# Side-chain variants of a minibinder against an HD-GYP domain protein

The target is a bacterial HD-GYP domain-containing protein, and the sequence used here may represent a single domain of it. The site is largely helical and combines aliphatic and aromatic side chains with several acidic ones.

Target sequence: MKKHVLLGKKLIDKMQLGPIAQNIVLYHHERWNGKGYCYGLKENEIPLEARIVAIADVYDALRQKRVYKDGFSHKEAIEIIKKERGQHFDPALVDIFFEFNEEFNKIFIEH

Starting minibinder, 63 residues: PPPLSPEERRRELVRQVERKLGYLSILFRVAVRYKAAAGEMEDGPAYLRAFDRRAEDALEAVQ

Predicted complex (target, then binder):
Amino acid sequence: MKKHVLLGKKLIDKMQLGPIAQNIVLYHHERWNGKGYCYGLKENEIPLEARIVAIADVYDALRQKRVYKDGFSHKEAIEIIKKERGQHFDPALVDIFFEFNEEFNKIFIEH
Amino acid sequence: PPPLSPEERRRELVRQVERKLGYLSILFRVAVRYKAAAGEMEDGPAYLRAFDRRAEDALEAVQ
Repeated sequence: MKKHVLLGKKLIDKMQLGPIAQNIVLYHHERWNGKGYCYGLKENEIPLEARIVAIADVYDALRQKRVYKDGFSHKEAIEIIKKERGQHFDPALVDIFFEFNEEFNKIFIEH
Repeated sequence: PPPLSPEERRRELVRQVERKLGYLSILFRVAVRYKAAAGEMEDGPAYLRAFDRRAEDALEAVQ
């Protein structure tokens, strides 16, 4: 059981968050191919906002330095996301990501 | 490496939120227009306004 999503759900209920924030908290670990968690939602069953956050989170995580590991370069990060097109990520959103990929790099570098 | 001070942790959290909101602004605006043009959404502008309000709330909460 993925405890951080379930703890987030309890917080959502207590705080009465709006629908978009609720969907992000609940579903941003779902995968386009249905192999994600906590509900195993597939394709358009996953709210659009959660599908969008999934790409942004993974890109940022790939670029971030870890304890004892350097982050991936921009080129490496976008290739990893490309390989997951239609699997982890909504293929249409991956295609949009590739149209604007250098803007993601610019944001990472500047912040 | 030495642990971050409470102030350094707060600044790093703000940077993380700012980066993620920047990424989301790009994807969300383009994806919503694309989906609306394809007939998959009725009111893209209203959806974007709701997103913008959530982004403002998130930045305020981390500051």

All structures and binding outcomes described here are computed rather than measured. Each round mutates the best design so far and is compared with it, and mutations are carried forward only when they improve the prediction.

## The binder's two helices

Round 1 tests Y23K, in the binder's first helix, which is expected to weaken the complex with the target. An aromatic ring gives way to a flexible, positively charged chain. Neither version can be placed reliably on the target, so contacts cannot explain the difference. Y23 stays.

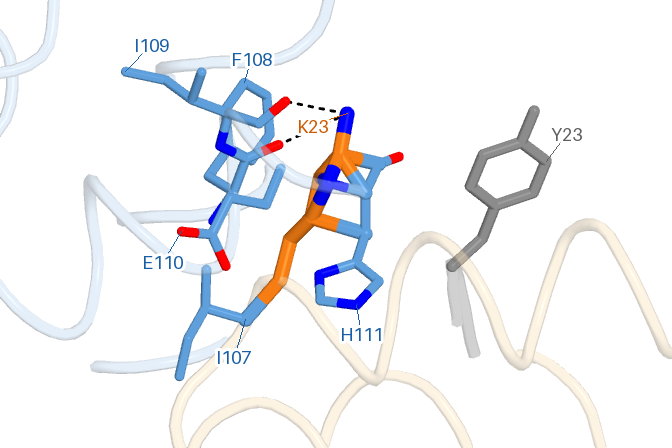
Y23K, with the old binder laid onto the new pose, showing the old side chain in gray, the new one in orange and target residues I107 to H111 in blue. Dashes in these pictures mark polar contacts in a single prediction; only those that persist from model to model count as bonds in the text.

In round 2, with Y34R and K35M together in the first helix, predicted binding improves greatly. The previously uncertain pose becomes well defined, with binder R34 forming a salt bridge to target E99 and binder M35 resting against target L48. Either the charge pairing or the nonpolar contact could contribute, and this round does not separate them. Both mutations are carried forward.

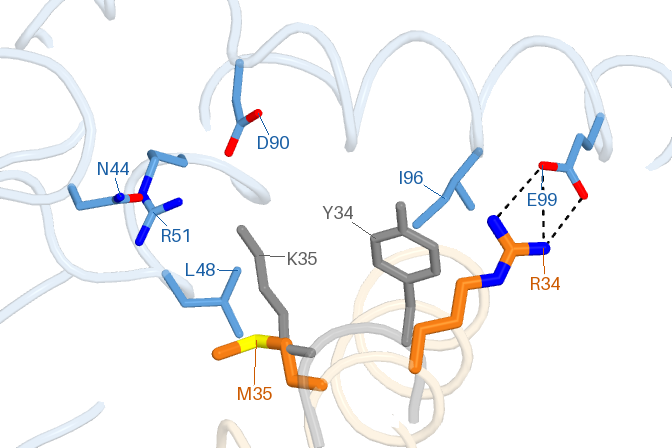
Y34R and K35M, with target residues including L48, R51, I96 and E99.

Introducing R54W into the second helix in round 3 increases the binder's predicted affinity. The arginine contacts target I20, whereas the tryptophan also covers A21 and I24, a nonpolar patch that probably suits a ring better than a charged group. Binder F28, Y47 and A50 gain contacts with target L48, E49 and I20, respectively, while binder R15 leaves target H111. W54 is retained.

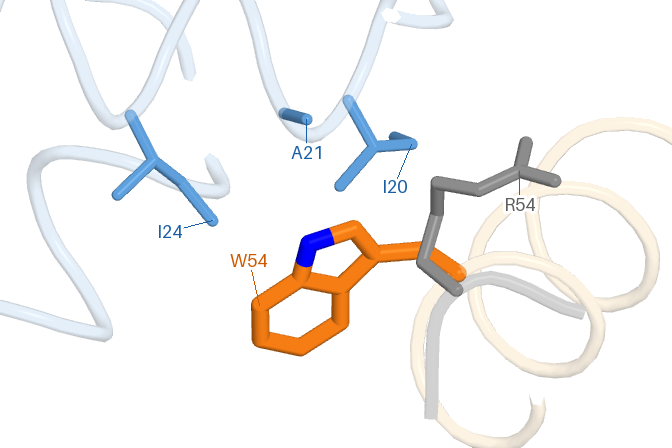
R54W beside target I20, A21 and I24.

## The nonpolar face and its acidic neighbors

In round 4, I26E is expected to weaken the complex severely. This first-helix isoleucine lies against target F100, E103 and F104. Glutamate loses both aromatic contacts and brings its negative charge close to E103, so lost packing and repulsion are the likely causes. Elsewhere, binder R34 gains target I96 and binder A31 loses target L48. I26 is kept.

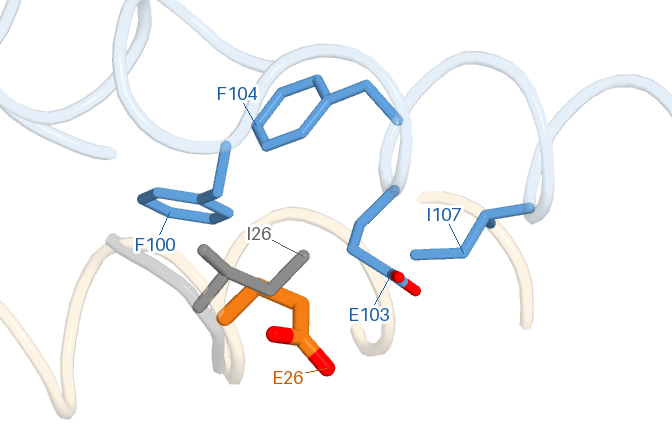
I26E with target F100, E103, F104 and I107.

With Y47F in round 5, modelled binding holds about level. Removing the hydroxyl from this second-helix residue removes a hydrogen bond to target E49, but the ring still meets I20 and E49 and now reaches L48. Binder F28 and A31 both lose touch with that leucine. The changes may offset one another, and Y47 remains.

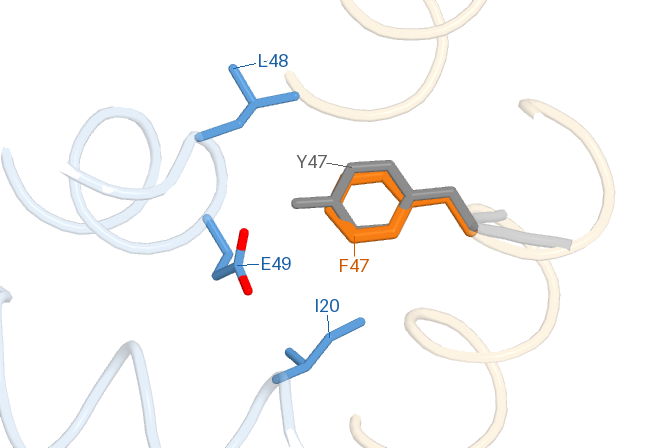
Y47F among target I20, L48 and E49.

Round 6 introduces L24F and V30F into the first helix, which lowers predicted affinity. Position 24 still contacts target I52, V53 and A56, position 30 still contacts target I96 and F100, and binder R34 also reaches I96. The larger rings find no new partners and may crowd the interface, although neither can be blamed individually. Both are discarded.

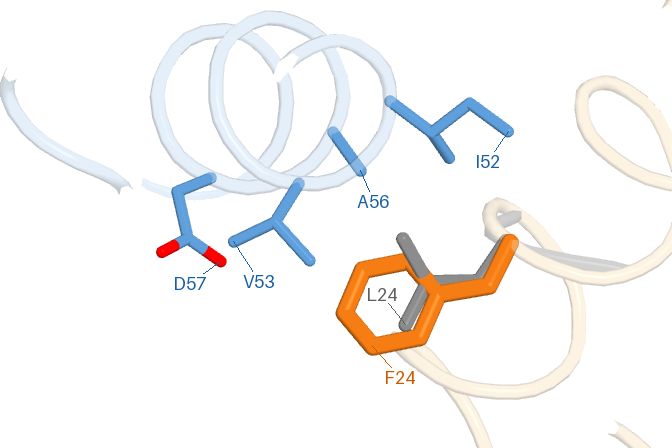
L24F facing target I52, V53, A56 and D57.

In round 7, R19L in the first helix is expected to leave the complex about as stable as before. Leucine keeps target F108 and H111 but gives up I107 and the salt bridge to D60. Binder Y23 also loses its hydrogen bond to D60, and binder F28 its contact with target L48. Compensation may come from binder K20, which now pairs with D60, and binder R15, which hydrogen-bonds to the backbone of target H111. R19 stays.

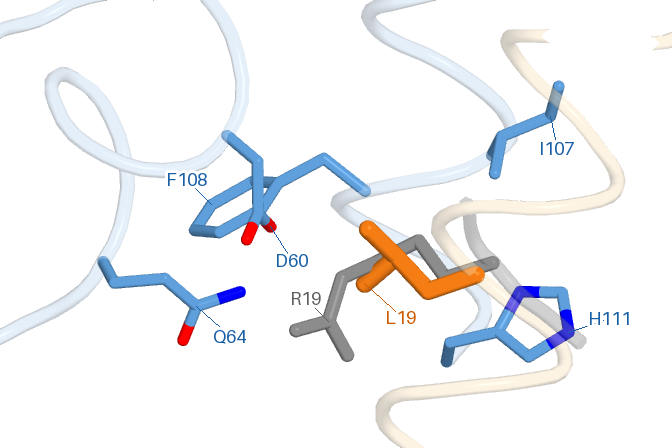
R19L with target D60, Q64, I107, F108 and H111.

## The surface around target L48 and I52

With L24A in round 8, predicted binding improves. Leucine lies against target I52, V53 and A56, whereas alanine only grazes I52 and A56. Binder R19 gains a hydrogen bond to target Q64, and binder M35 eases away from target L48. Reduced local contact does not itself explain the gain, but a smaller side chain may let the helix settle more favorably. A24 is carried forward.

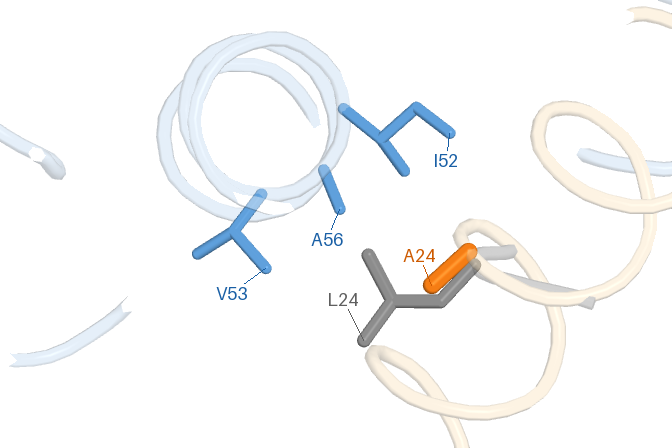
L24A opposite target I52, V53 and A56.

Introducing M35K in round 9 leaves computed affinity essentially unchanged. Methionine now only brushes target L48, and the restored lysine lies against it, though near the like charge of target R51. This tolerance suggests that Y34R supplies most of the gain in round 2, with the caveat that the binder has since changed elsewhere. M35 remains.

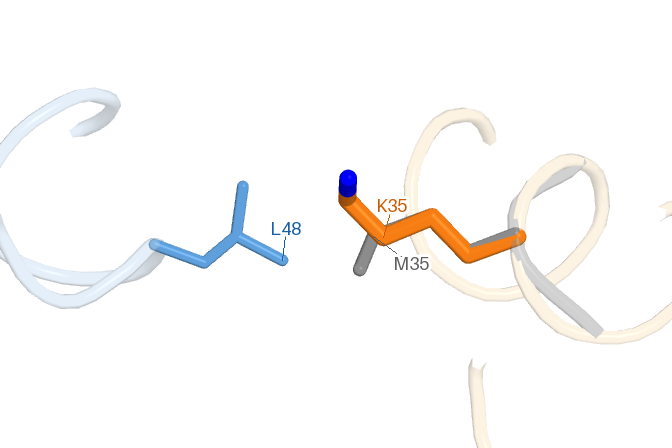
M35K next to target L48.

In round 10, A24S is expected to make little difference to the complex. Serine skims target I52 and A56, as alanine does, and lightly touches V53. Small size appears to matter more here than the presence of a hydroxyl. The design keeps A24.

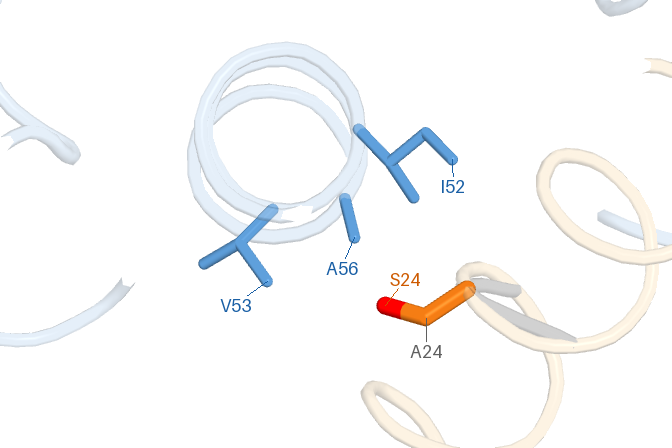
A24S with target I52, V53 and A56.

With E12Q and L27I, both in the first helix, predicted binding holds in round 11. Binder E12 hydrogen-bonds to target Q64, whereas glutamine finds no stable partner. At position 27, isoleucine preserves contact with target I52, I55, I96 and F104 and exchanges F97 for L93, consistent with a hydrophobic pocket that accepts either shape. Neither mutation is adopted.

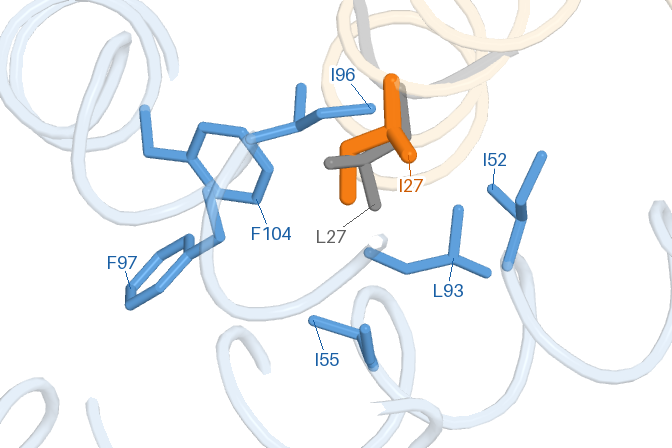
L27I among target I52, I55, L93, I96, F97 and F104.

Introducing F28A into the first helix in round 12 raises predicted affinity. Phenylalanine contacts target L48 and I52, while alanine scarcely reaches I52. Binder M35 regains target L48 as binder A31 loses it, binder R19 settles against target D60, and binder Y47 adds a hydrogen bond to the backbone of target E49. Removing the ring may allow these other residues a closer fit. A28 is carried forward.

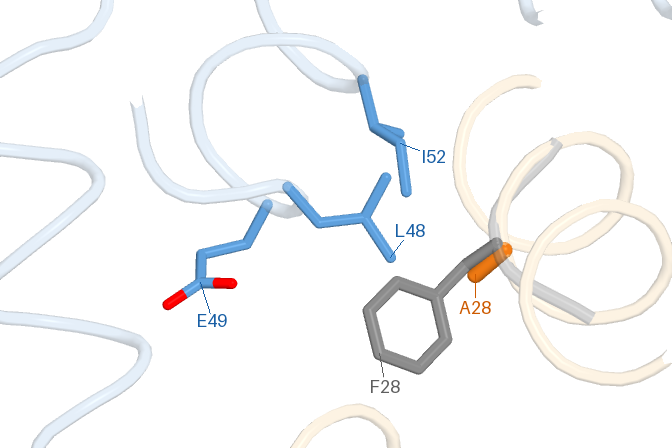
F28A near target L48, E49 and I52.

## Contacts around target I20, F104 and I107

In round 13, Y47W is expected to leave the strength of the complex about the same. Tryptophan preserves the contacts with target I20, L48 and E49 but lacks tyrosine's hydrogen bonds to the E49 side chain and backbone. Binder F51 also loses target E49. The broader ring may make up for these losses, but Y47 stays.

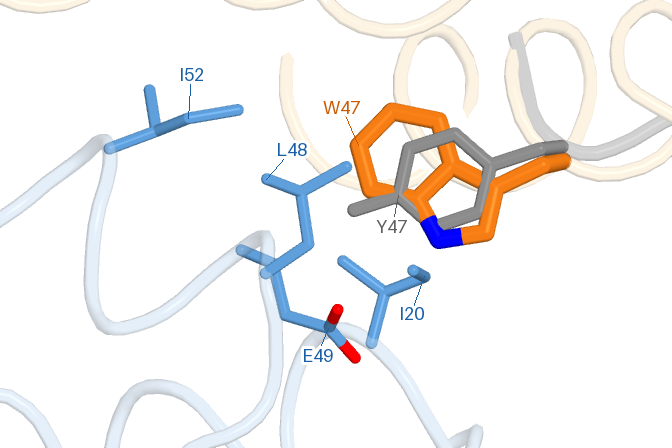
Y47W with target I20, L48, E49 and I52.

With L27M in round 14, computed binding holds. Methionine retains target I52, I55 and F104, loses I96 and F97, and adds A56. The pocket again seems to tolerate a different nonpolar side chain of similar size. L27 is kept.

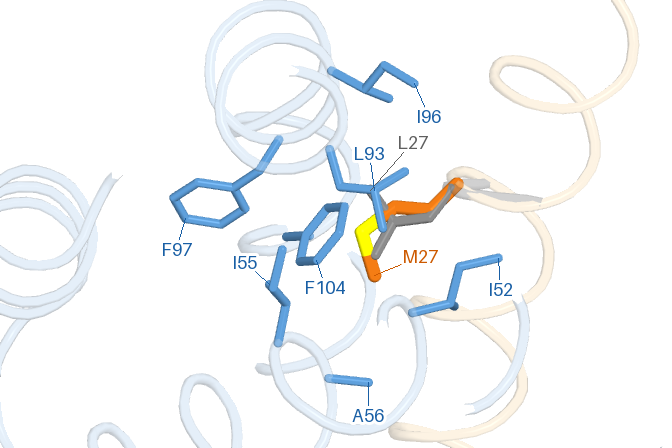
L27M among target I52, I55, A56, L93, I96, F97 and F104.

Round 15 introduces Y47F again, now alongside A24 and A28, and predicted affinity is little changed. The hydrogen bonds to target E49 disappear while the ring stays against I20, L48 and E49. Together, the variants at this position suggest that aromatic packing matters more than the hydroxyl. Y47 remains.

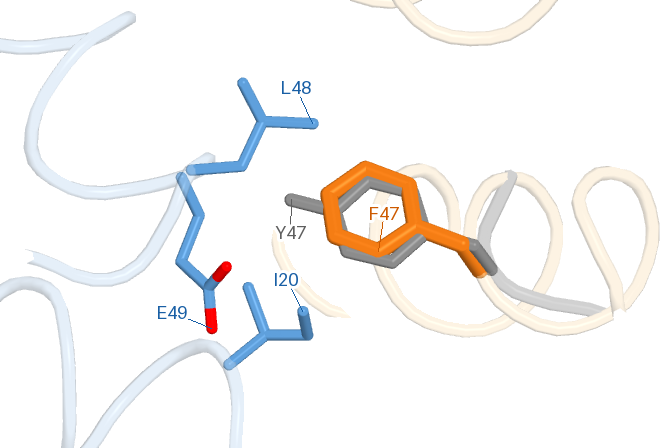
Y47F beside target I20, L48 and E49.

In round 16, Q16M and W54F together are expected to leave the complex much as it is. Position 16, in the first helix, makes only glancing contact with target D60 as either residue. Phenylalanine at 54 covers target I20, A21 and I24 as tryptophan does, so a smaller ring may suffice, although binder F51 loses target E49. Neither mutation is retained.

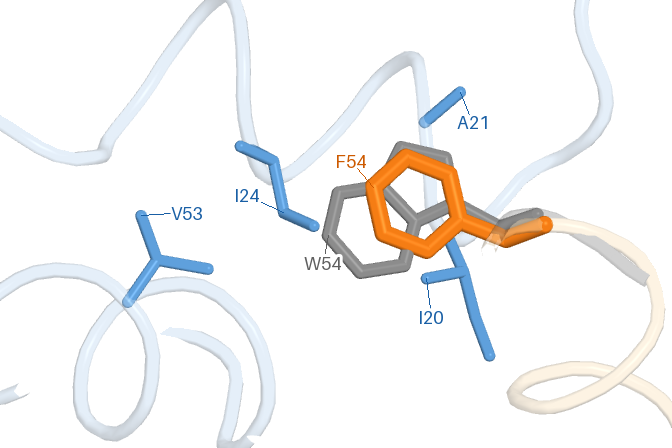
W54F with target I20, A21, I24 and V53.

With G22N in round 17, modelled binding stays about level. Asparagine turns a marginal contact between the first helix and target I107 into a fuller one, while binder I26 loses target E103. The exchange appears to bring no net benefit, and G22 stays.

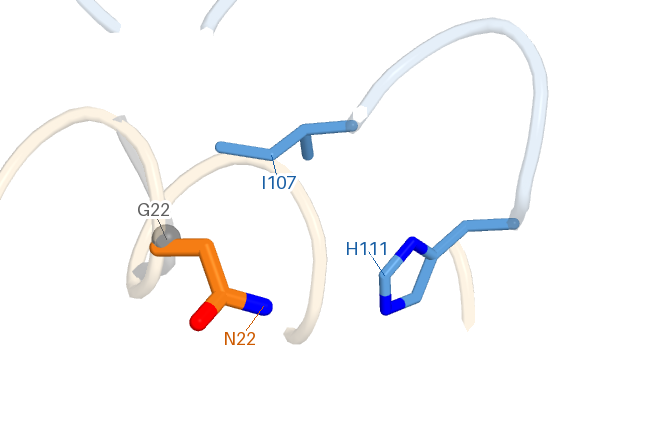
G22N near target I107 and H111.

Introducing A50E into the second helix in round 18 leaves predicted affinity roughly unchanged. Alanine just reaches target I20, and the longer glutamate lies against it, perhaps with its charge still exposed to solvent. A50 is kept.

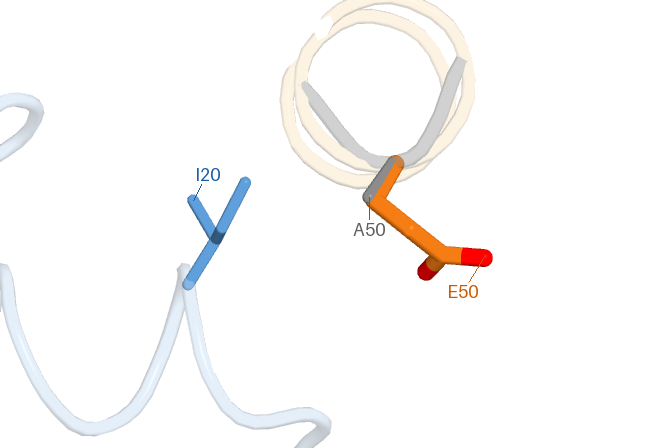
A50E beside target I20.

## The interface as a whole

The best design overall carries L24A, F28A, Y34R, K35M and R54W. It has a confidently modelled interface and is predicted to bind far better than the starting minibinder.

Final sequence: PPPLSPEERRRELVRQVERKLGYASILARVAVRRMAAAGEMEDGPAYLRAFDRWAEDALEAVQ

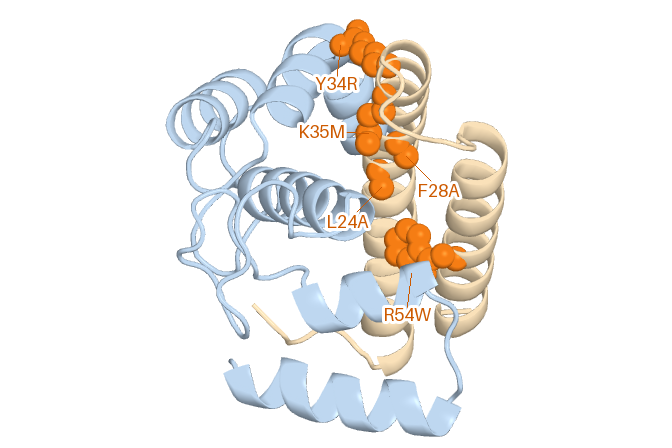
The whole final complex, with the target in pale blue, the binder in pale orange and side chains that differ from the start as orange spheres.

The predictions favor a first helix with a nonpolar center. Binder position 27 takes leucine, isoleucine or methionine in the pocket around target I52, I55 and F104, while binder I26 and V30 cover the surface around target F100. Binder Y23 lies against target A56, Y59, F104 and I107 and hydrogen-bonds to D60. Positive side chains flank this center, with binder R19, K20 and R34 pairing with target D60, D57 and E99, respectively. R34 is the likelier source of the large early gain, whereas R19 can give way to leucine.

On the second helix, the predictions favor an aromatic residue at 54 over target I20, A21 and I24, and accept tyrosine, phenylalanine or tryptophan at 47. They also favor small side chains at binder positions 24 and 28, which face target I52. They disfavor lysine at 23, phenylalanines at 24 and 30 together and, most strongly, glutamate at 26, where the target presents aromatic rings beside a negative charge of its own.